Side-chain changes in a minibinder against a fungal lipase-type domain

The target is a fungal lipase-type domain-containing protein from Hyphomicrobiales.

Target sequence: MQVNISFTITILYKKIYLRLKAQLKMHAFPNISKLASVCLLGATLAFTGCASSSTSNSTPDIKPGKPTIASNNQSAQSDEVRNVINRSKSHVRRTGEIYSMRGLLNVFSRGMDVMAKKLRSKGYDAISYNHSNWQPIANDIVRRAKKKQVSYPIIIMGHSLGGNEATTMANYLGQRGIKVAYVATYDPTETRSVGKNIGTVVNYYLPNGRNIIKRRKGFKGKLKNINVSNITDIKHTNVEKNRKLQQNSYKKISSLTKKLKKSVSKKRRNRKKRS

Starting binder sequence: SDDDDEDEKKFQLKMMLKAMLAQAKAMLAAVEADPEVSSSPEGKALKVRLRGLIYLMENEIEYLEEELA

Modelled complex:
């Protein structure tokens, strides 16, 4: 139990550090020396701010992770991806697929787990997972779409960093011709855009960040950016736990799946008439 | 006890987030202080990501401070 405190902090540090490093690497500079100099200067300036707090000289010897490939990490992340991918193999029929992404750590964004669990108790195929696992899960959807094994509608929700990756995952699927019926974001941390093959996007945001969603060329759905700052005591850390906002998402999901249930019943009646 | 273990986990997490926040703020300040990097498409994208991480970490530190109070 005591070892888990240090291990959890190390995992968090690695995740934040790898996120920062990946962001820098994804934005290749023509001059990598200049980028390194900018980072070194930034560390010097942080001395003024960071020196008033506990600055650690411990050097974490963290080997940079390879680019994300699902088989690359056989740790707890690999198990989570495997569990998400395998959950659909045991059922005969699915009535949509609901993907709920957490932000940083299991301490934060737990409202995404609550929503997935609530939706499962209502009979939906819903699961939650860490935002960093979005791509292997999306790749599984792409593979199943080629085999006509995706149960539409696809619904993607996320909070904080998971809100950012909810739009990323939706665009990744949409660009590959896979329709995403509904995206719900709960105070994402970056301005993002949504493109083709995405239906309804509802973004709940607090105005003290730059966290609206924009239309990308080819988007033909509905986009609502809803400022929630008028809700008493609402914060970044509880927006996805707000019951009224969660109910809005449940209502939208119910609406999308009522049409699906209605269509299934009509096909069942028509089969009887023709047989 | 389990409560003391949880408070220790939260405290260590808070201290780690404070260190990472300081580093992200320093990186953002460094990018903002360099007009060539700051105006580039890559520098603009980096600023967006750093501001998002700063926003995130500030909120999570506040939450942990409330939990530890």
């Amino acid at each position: 139990m005591q070892v888990n405190i240090s291990f959890t902090i190390t995992i968090l540090y690695k995740k934040i550090y790898l996120r920062l490093k990946a962001q820098l690497k994804m934005h290749a500079f023509p001059n990598i020396s200049k980028l390194a100099s900018v980072c070194l200067l930034g560390a010097t300036l942080a001395f003024t701010g960071c020196a008033s707090s506990s600055t650690s000289n411990s050097t974490p010897d963290i080997k940079p992770g390879k680019p994300t490939i699902a088989s690359n990490n056989q740790s707890a992340q690999s198990d989570e991806v495997r569990n998400v991918i395998n959950r659909s193999k045991s059922h005969v029929r699915r009535t949509g697929e609901i993907y709920s992404m957490r932000g940083l750590l299991n301490v934060f964004s737990r409202g995404m787990d609550v929503m997935a669990k609530k939706l499962r108790s209502k009979g939906y195929d819903a699961i939650s997972y860490n935002h960093s696992n979005w791509q292997p899960i999306a790749n599984d959807i792409v593979r199943r779409a080629k085999k006509k094994q995706v149960s539409y509608p696809i619904i993607i929700m996320g909070h904080s960093l998971g809100g950012n990756e909810a739009t990323t995952m939706a665009n990744y699927l949409g660009q590959r011709g896979i329709k995403v019926a509904y995206v719900a974001t709960y105070d994402p941390t970056e301005t993002r855009s949504v493109g083709k093959n995405i239906g309804t996007v509802v973004n709940y945001y607090l105005p003290n960040g730059r966290n609206i969603i924009k239309r990308r060329k080819g988007f033909k759905g509905k986009l609502k950016n809803i400022n929630v700052s008028n809700i008493t005591d609402i914060k970044h850390t509880n927006v996805e736990k707000n019951r009224k906002l969660q109910q809005n998402s449940y209502k939208k999901i119910s609406s999308l799946t009522k049409k699906l249930k209605k269509s299934v019943s009509k096909k069942r009646r028509n089969r009887k008439k023709r047989s | 006890s389990d409560d003391d273990d949880e408070d220790e986990k939260k405290f260590q997490l808070k201290m780690m987030l404070k260190a990472m926040l300081a580093q992200a703020k320093a990186m953002l300040a460094a990018v903002e202080a360099d007009p060539e990097v700051s105006s580039s498409p890559e520098g603009k994208a980096l600023k967006v990501r750093l501001r998002g991480l700063i926003y995130l970490m500030e909120n999570e530190i506040e939450y942990l401070e409330e939990e530890l109070a």

All structures here are computer models, and every effect on binding is predicted from them rather than measured.

1. The first variant changes binder alanine 30 to glycine and valine 48 to alanine. Ala30, in helix 1, rests against target Val38, and Val48, in helix 3, against target Glu190. The result is a predicted gain, and this variant becomes the parent sequence. The binder repositions, with Gly30 only grazing Val38 and Ala48 making no lasting contact. Reduced contact does not itself explain the gain, though smaller side chains may let the helices settle more comfortably.

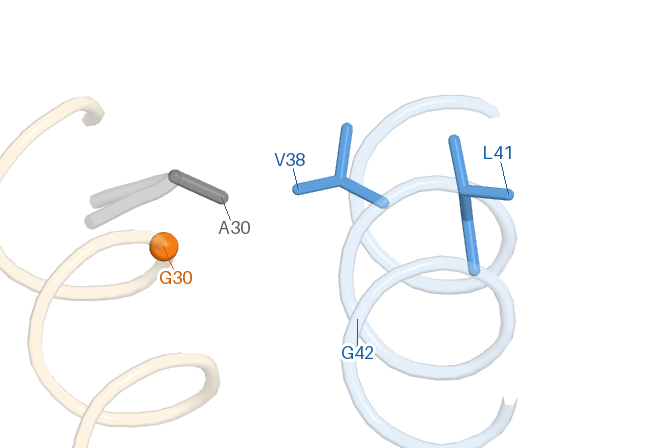
Alanine 30 to glycine near target Val38, Leu41 and Gly42, with the old side chain gray, the new residue orange and target residues blue. Only one of the repeated predictions is pictured each time, with dashes for its possible hydrogen bonds; some don't hold up in repeat predictions, and the text doesn't count them.

2. In helix 3, glutamate 60 changes to glutamine and leucine 64 to glutamine. Glu60 lies against target Phe108, which Leu64 just brushes. Predicted binding is essentially unchanged, and the parent sequence stays. Gln60 reaches target Thr237 as well as Phe108, while Gln64 remains peripheral. As the binder moves, its Arg51 meets target Arg210, but its Arg49 loses a salt bridge to target Glu190 and a close approach to target Arg192. These effects may cancel.

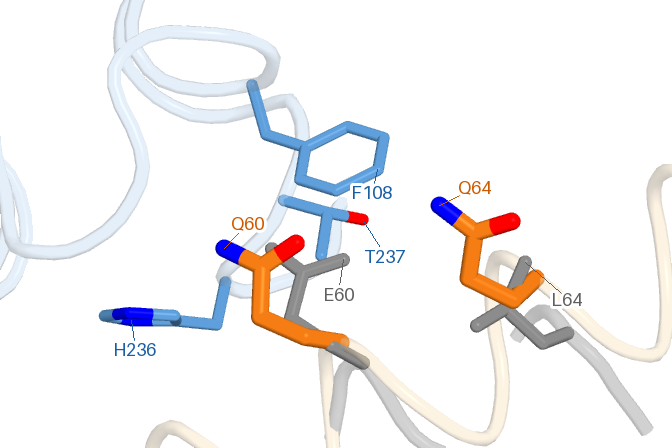
Glutamate 60 to glutamine and leucine 64 to glutamine, with target Phe108, His236 and Thr237.

3. This variant changes alanine 19 to glutamine, serine 40 to proline and asparagine 59 to aspartate. Ala19 lightly touches target Tyr13, the loop residue Ser40 has no regular partner, and Asn59 sits against target His236. A large predicted loss follows, and the changes are dropped. The binder cannot be placed reliably, so its new contacts are unknown. Proline may distort the loop, or a negative charge may be unwelcome beside His236, but the effects cannot be separated.

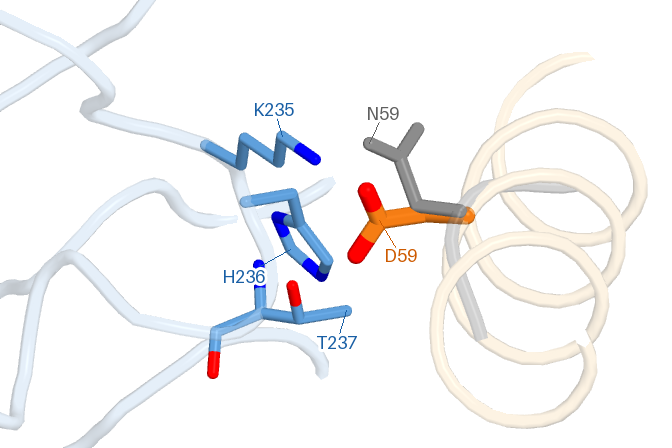
Asparagine 59 to aspartate near target Lys235, His236 and Thr237, with the variant overlaid on the earlier design's pose.

4. Along helix 3, arginine 49 changes to lysine, methionine 57 to tyrosine and glutamate 60 to tyrosine. Arg49 pairs with target Glu190 near the like-charged Arg192, Met57 has no consistent contact, and Glu60 meets target Phe108. Together the changes bring a predicted gain and form the new parent sequence. In the adjusted complex, Lys49 keeps both charge interactions, Tyr57 leans on target Leu104, and Tyr60 spans target Phe108, His236 and Thr237. The rings plausibly cover this largely nonpolar surface well enough to offset binder Arg51 nearing the positive charge of target Arg210.

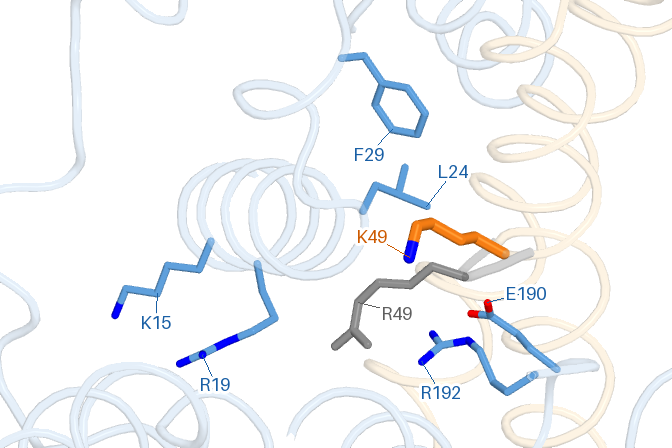
Arginine 49 to lysine, with surrounding target residues including Arg19, Glu190 and Arg192.

5. Leucine 46 changes to alanine and tyrosine 60 to methionine, both in helix 3. Leu46 contacts target Leu24, and Tyr60 covers target Phe108, His236 and Thr237. The models return a predicted loss, so neither change is kept. With the binder displaced, Ala46 meets target Leu35, and Met60 touches target Leu104 and Phe108 but misses His236 and Thr237. Binder Leu17 also leaves Phe108. A flexible chain may fill this site less well than a ring, although shortening Leu46 could contribute.

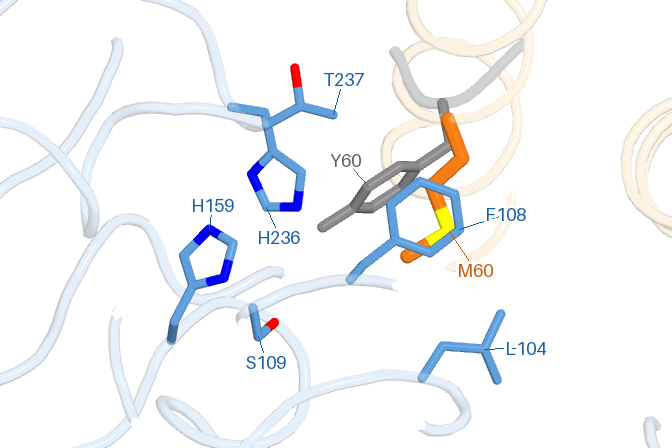
Tyrosine 60 to methionine among target residues including Leu104, Phe108, His236 and Thr237.

6. Next, aspartate 34 changes to isoleucine, valine 37 to tyrosine and tyrosine 60 to glutamine. Binder Asp34, in a loop, forms a salt bridge with target Lys34, which Val37 of helix 2 also touches; Tyr60 has the partners just described. This is a predicted loss, and the parent sequence stands. In the altered arrangement, Ile34 is disengaged, Tyr37 finds target Phe29, and Gln60 retains only Phe108. The missing salt bridge and the reduced coverage at position 60 are both plausible causes.

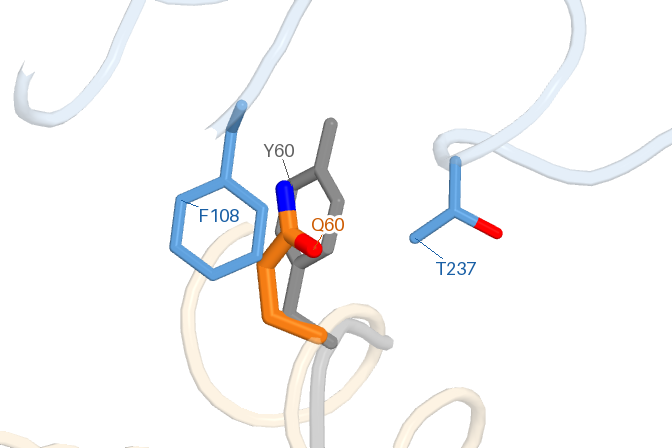
Tyrosine 60 to glutamine beside target Phe108 and Thr237, with the old binder overlaid on the new pose.

7. In helix 1, leucine 13 changes to isoleucine and methionine 27 to phenylalanine. Leu13 contacts target Phe108, and Met27 contacts target Cys39. Neither a gain nor a loss is predicted, and the changes are set aside. Ile13 preserves its contact, while Phe27 spreads across target Tyr17, Leu20, Cys39 and Ala43. Binder Leu17 and Leu53 also pick up target Leu104 and Gln23, respectively. Why the extra contact brings no benefit is unclear.

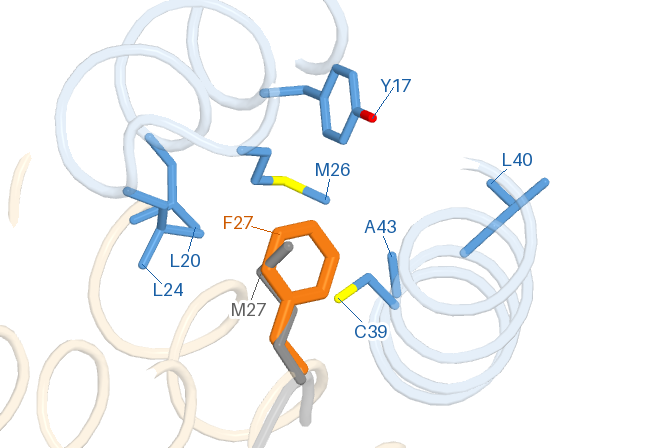
Methionine 27 to phenylalanine amid target residues including Tyr17, Leu20, Cys39 and Ala43.

8. The variant changes methionine 20 to leucine, alanine 22 to isoleucine and leucine 53 to tyrosine. These residues only skim target Arg19, Ala46 and Leu161, respectively. The prediction stays level, as does the parent sequence. After the binder moves, Leu20 and Ile22 in helix 1 have no lasting partners, while Tyr53 in helix 3 sits more fully against Leu161. That site seems to accept a ring without requiring one.

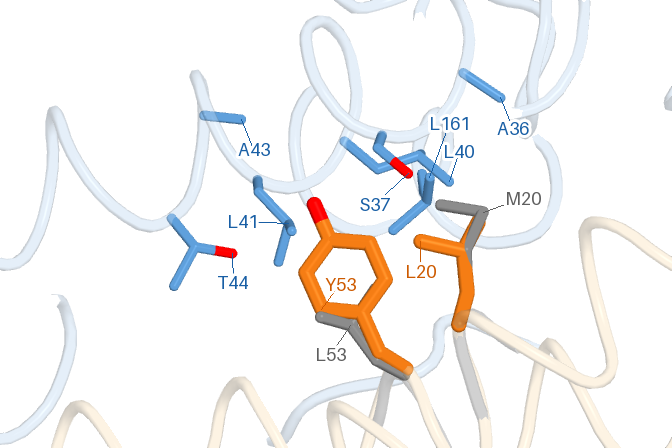
Methionine 20 to leucine and leucine 53 to tyrosine, with target residues including Leu40, Ala43 and Leu161, and the old binder overlaid on the new pose.

9. Alanine 26 changes to lysine and alanine 48 to glutamine. Ala26, in helix 1, nestles against target Gly42 and Ala43, whereas Ala48 is marginally in touch with target Glu190. Predicted binding holds steady, and the variant is not adopted. The binder shifts and Lys26 loses contact, while Gln48 lies along Glu190 and hydrogen-bonds to the backbone of target Thr191. The new bond may do little more than replace one made with water.

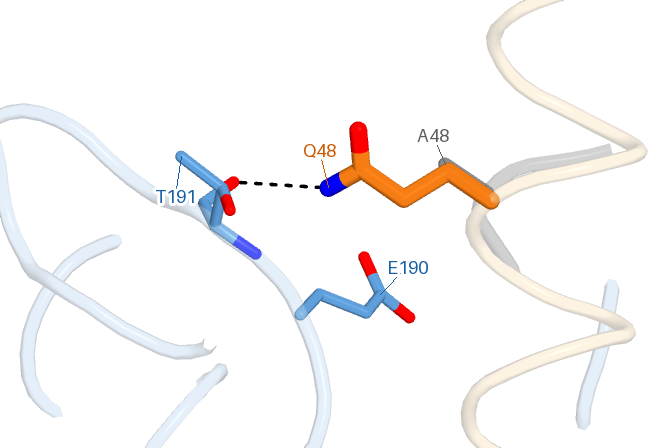
Alanine 48 to glutamine next to target Glu190 and Thr191.

10. Here methionine 20 changes to isoleucine, arginine 51 to serine and leucine 56 to glutamate. Met20 grazes target Arg19, Arg51 lies against the like-charged target Arg210, and Leu56 fits among target Leu104, Leu161 and Thr189. The outcome is a predicted loss, and the variant is discarded. Ile20 skims target Leu20, and Ser51 touches Arg210 without the repulsion. Glu56 hydrogen-bonds to target Ser160 and His236 but gives up Leu161. Binder Tyr55 gains Thr189, yet Lys49 loses its bridge to target Glu190 and Tyr60 leaves His236. Burying a carboxylate beside leucines probably costs more than its hydrogen bonds repay.

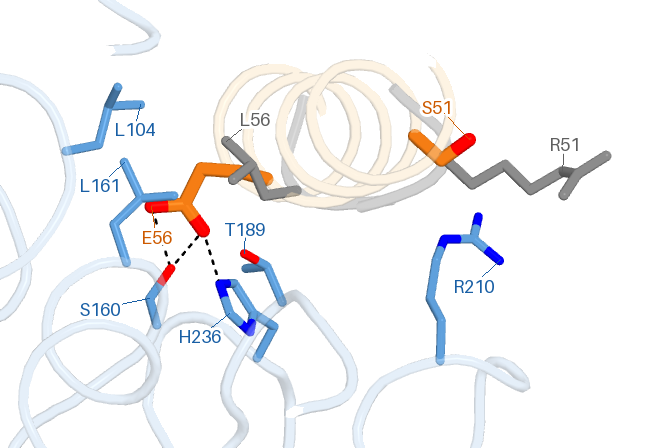
Leucine 56 to glutamate and arginine 51 to serine, with target Leu104, Ser160, Leu161, Thr189, Arg210 and His236.

11. Alanine 26 changes to leucine, tyrosine 57 to phenylalanine and glutamate 66 to arginine. Ala26 adjoins target Gly42 and Ala43, Tyr57 rests on target Leu104, and Glu66 forms a salt bridge with target Lys235. No appreciable difference is predicted, so the parent sequence remains. In the repositioned binder, Leu26 is out of contact, Phe57 still meets Leu104, and Arg66 lies against Lys235 despite their matching charges. The hydroxyl at 57 and the salt bridge at 66 both appear dispensable.

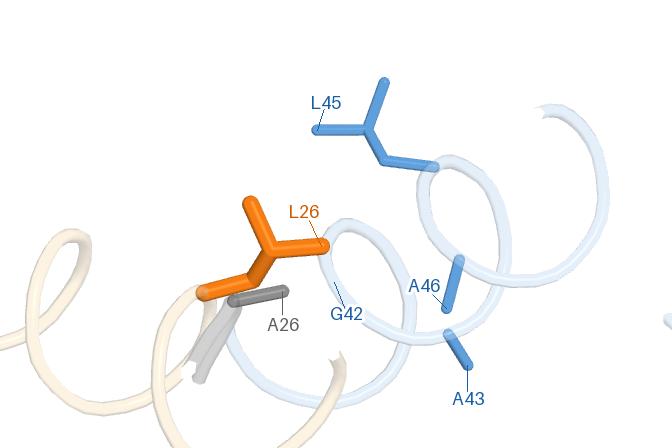
Alanine 26 to leucine near target Gly42, Ala43, Leu45 and Ala46.

12. This variant changes alanine 26 to glutamine, leucine 56 to valine and glutamate 67 to glutamine. Ala26 touches target Gly42 and Ala43, Leu56 touches target Leu104, Leu161 and Thr189, and Glu67 has no stable partner. A predicted gain makes this the parent sequence. Neither glutamine engages the target, while Val56 keeps leucine's partners. The binder resettles: its Tyr55 gains Thr189, its Arg51 eases away from the charge of target Arg210, and its Tyr60 releases target His236. A shorter nonpolar side chain may let helix 3 seat better.

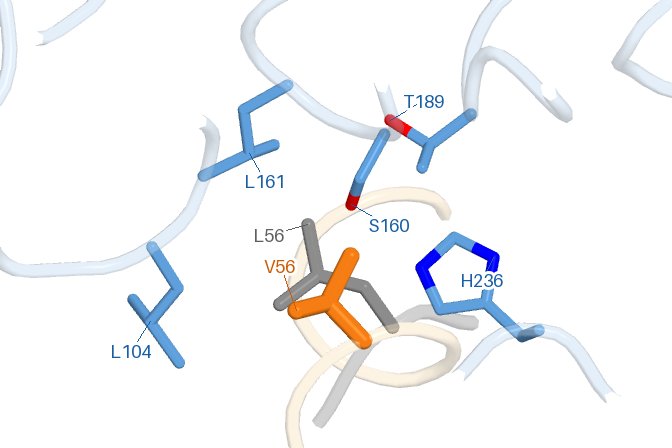
Leucine 56 to valine among target Leu104, Ser160, Leu161, Thr189 and His236.

13. Tyrosine 57 changes to isoleucine and tyrosine 60 to arginine. Tyr57 lies on target Leu104, and Tyr60 on target Phe108 and Thr237. The pair gives a predicted loss and is not retained. The binder moves, Ile57 scarcely reaches Leu104, and binder Leu53 slips off target Leu161. Arg60 keeps tyrosine's partners but approaches the positive charge of target Lys241. Thinner nonpolar packing and charge repulsion may both contribute.

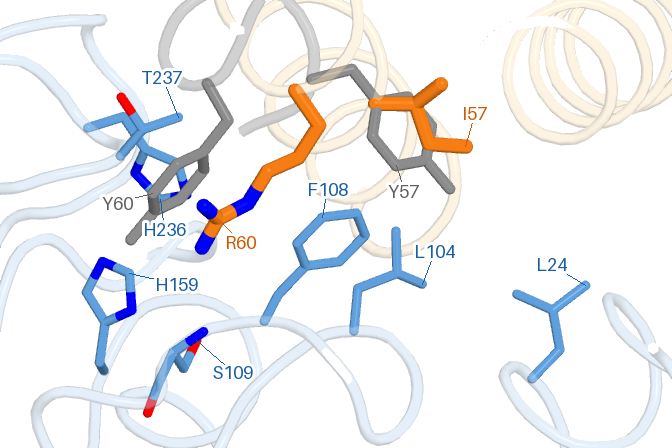
Tyrosine 60 to arginine and tyrosine 57 to isoleucine, with target residues including Leu104, Phe108 and Thr237.

14. Glutamine 26 changes to alanine, alanine 45 to arginine and glutamine 67 to glutamate. None of the outgoing residues contacts the target consistently. The predicted effect is neutral, and the parent sequence is kept. As the binder shifts, Ala26 regains target Ala43, while Arg45 and Glu67 stay free. Since positions 26 and 67 revert without evident cost, Val56 is the likeliest source of the gain in variant 12, though Arg45 keeps this from being a clean test.

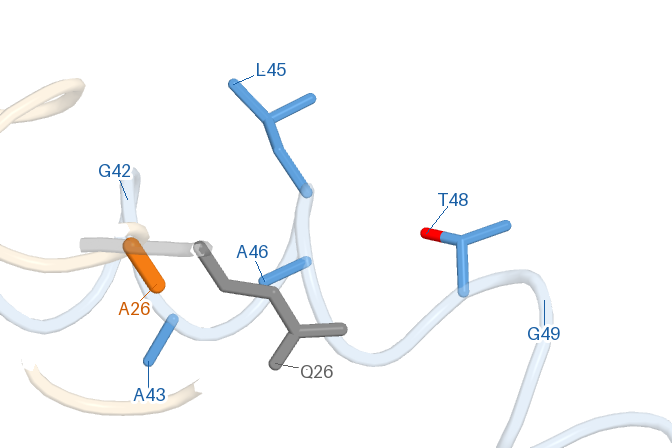
Glutamine 26 to alanine beside target residues including Gly42, Ala43 and Ala46.

The best design overall is variant 12, which also carries the changes of variants 1 and 4. It shows a large predicted gain over the starting binder, with a confidently modelled interface.

Final binder sequence: SDDDDEDEKKFQLKMMLKAMLAQAKQMLAGVEADPEVSSSPEGKALKAKLRGLIYVYENYIEYLEEQLA

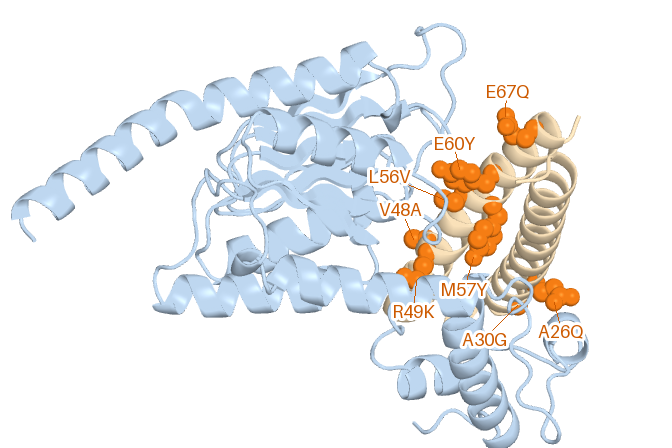
The whole final complex, with the target pale blue, the binder pale orange and side chains that differ from the start as orange spheres.

The predictions favor an interface carried by binder helix 3, with Leu13 and Leu17 of helix 1 supporting it at target Phe108. Position 56 suits a compact nonpolar side chain among target Leu104, Leu161 and Thr189, with leucine or tyrosine at 53 also meeting Leu161. Aromatic rings are favored at 57, against Leu104, and at 60, against target Phe108 and Thr237. Binder Tyr55 hydrogen-bonds to target Asp187 while contacting Thr189, Asn208 and His236, and binder Tyr63 adjoins Thr237, although neither tyrosine is tested. Neutral Asn59 against target His236 is prudent to retain, whereas position 26 and the charge at 66 look permissive.

With the caution that changes always come in groups, the predictions argue against glutamate at 56, against replacing Tyr60 with methionine, glutamine or arginine, and most strongly against the combination of Gln19, Pro40 and Asp59.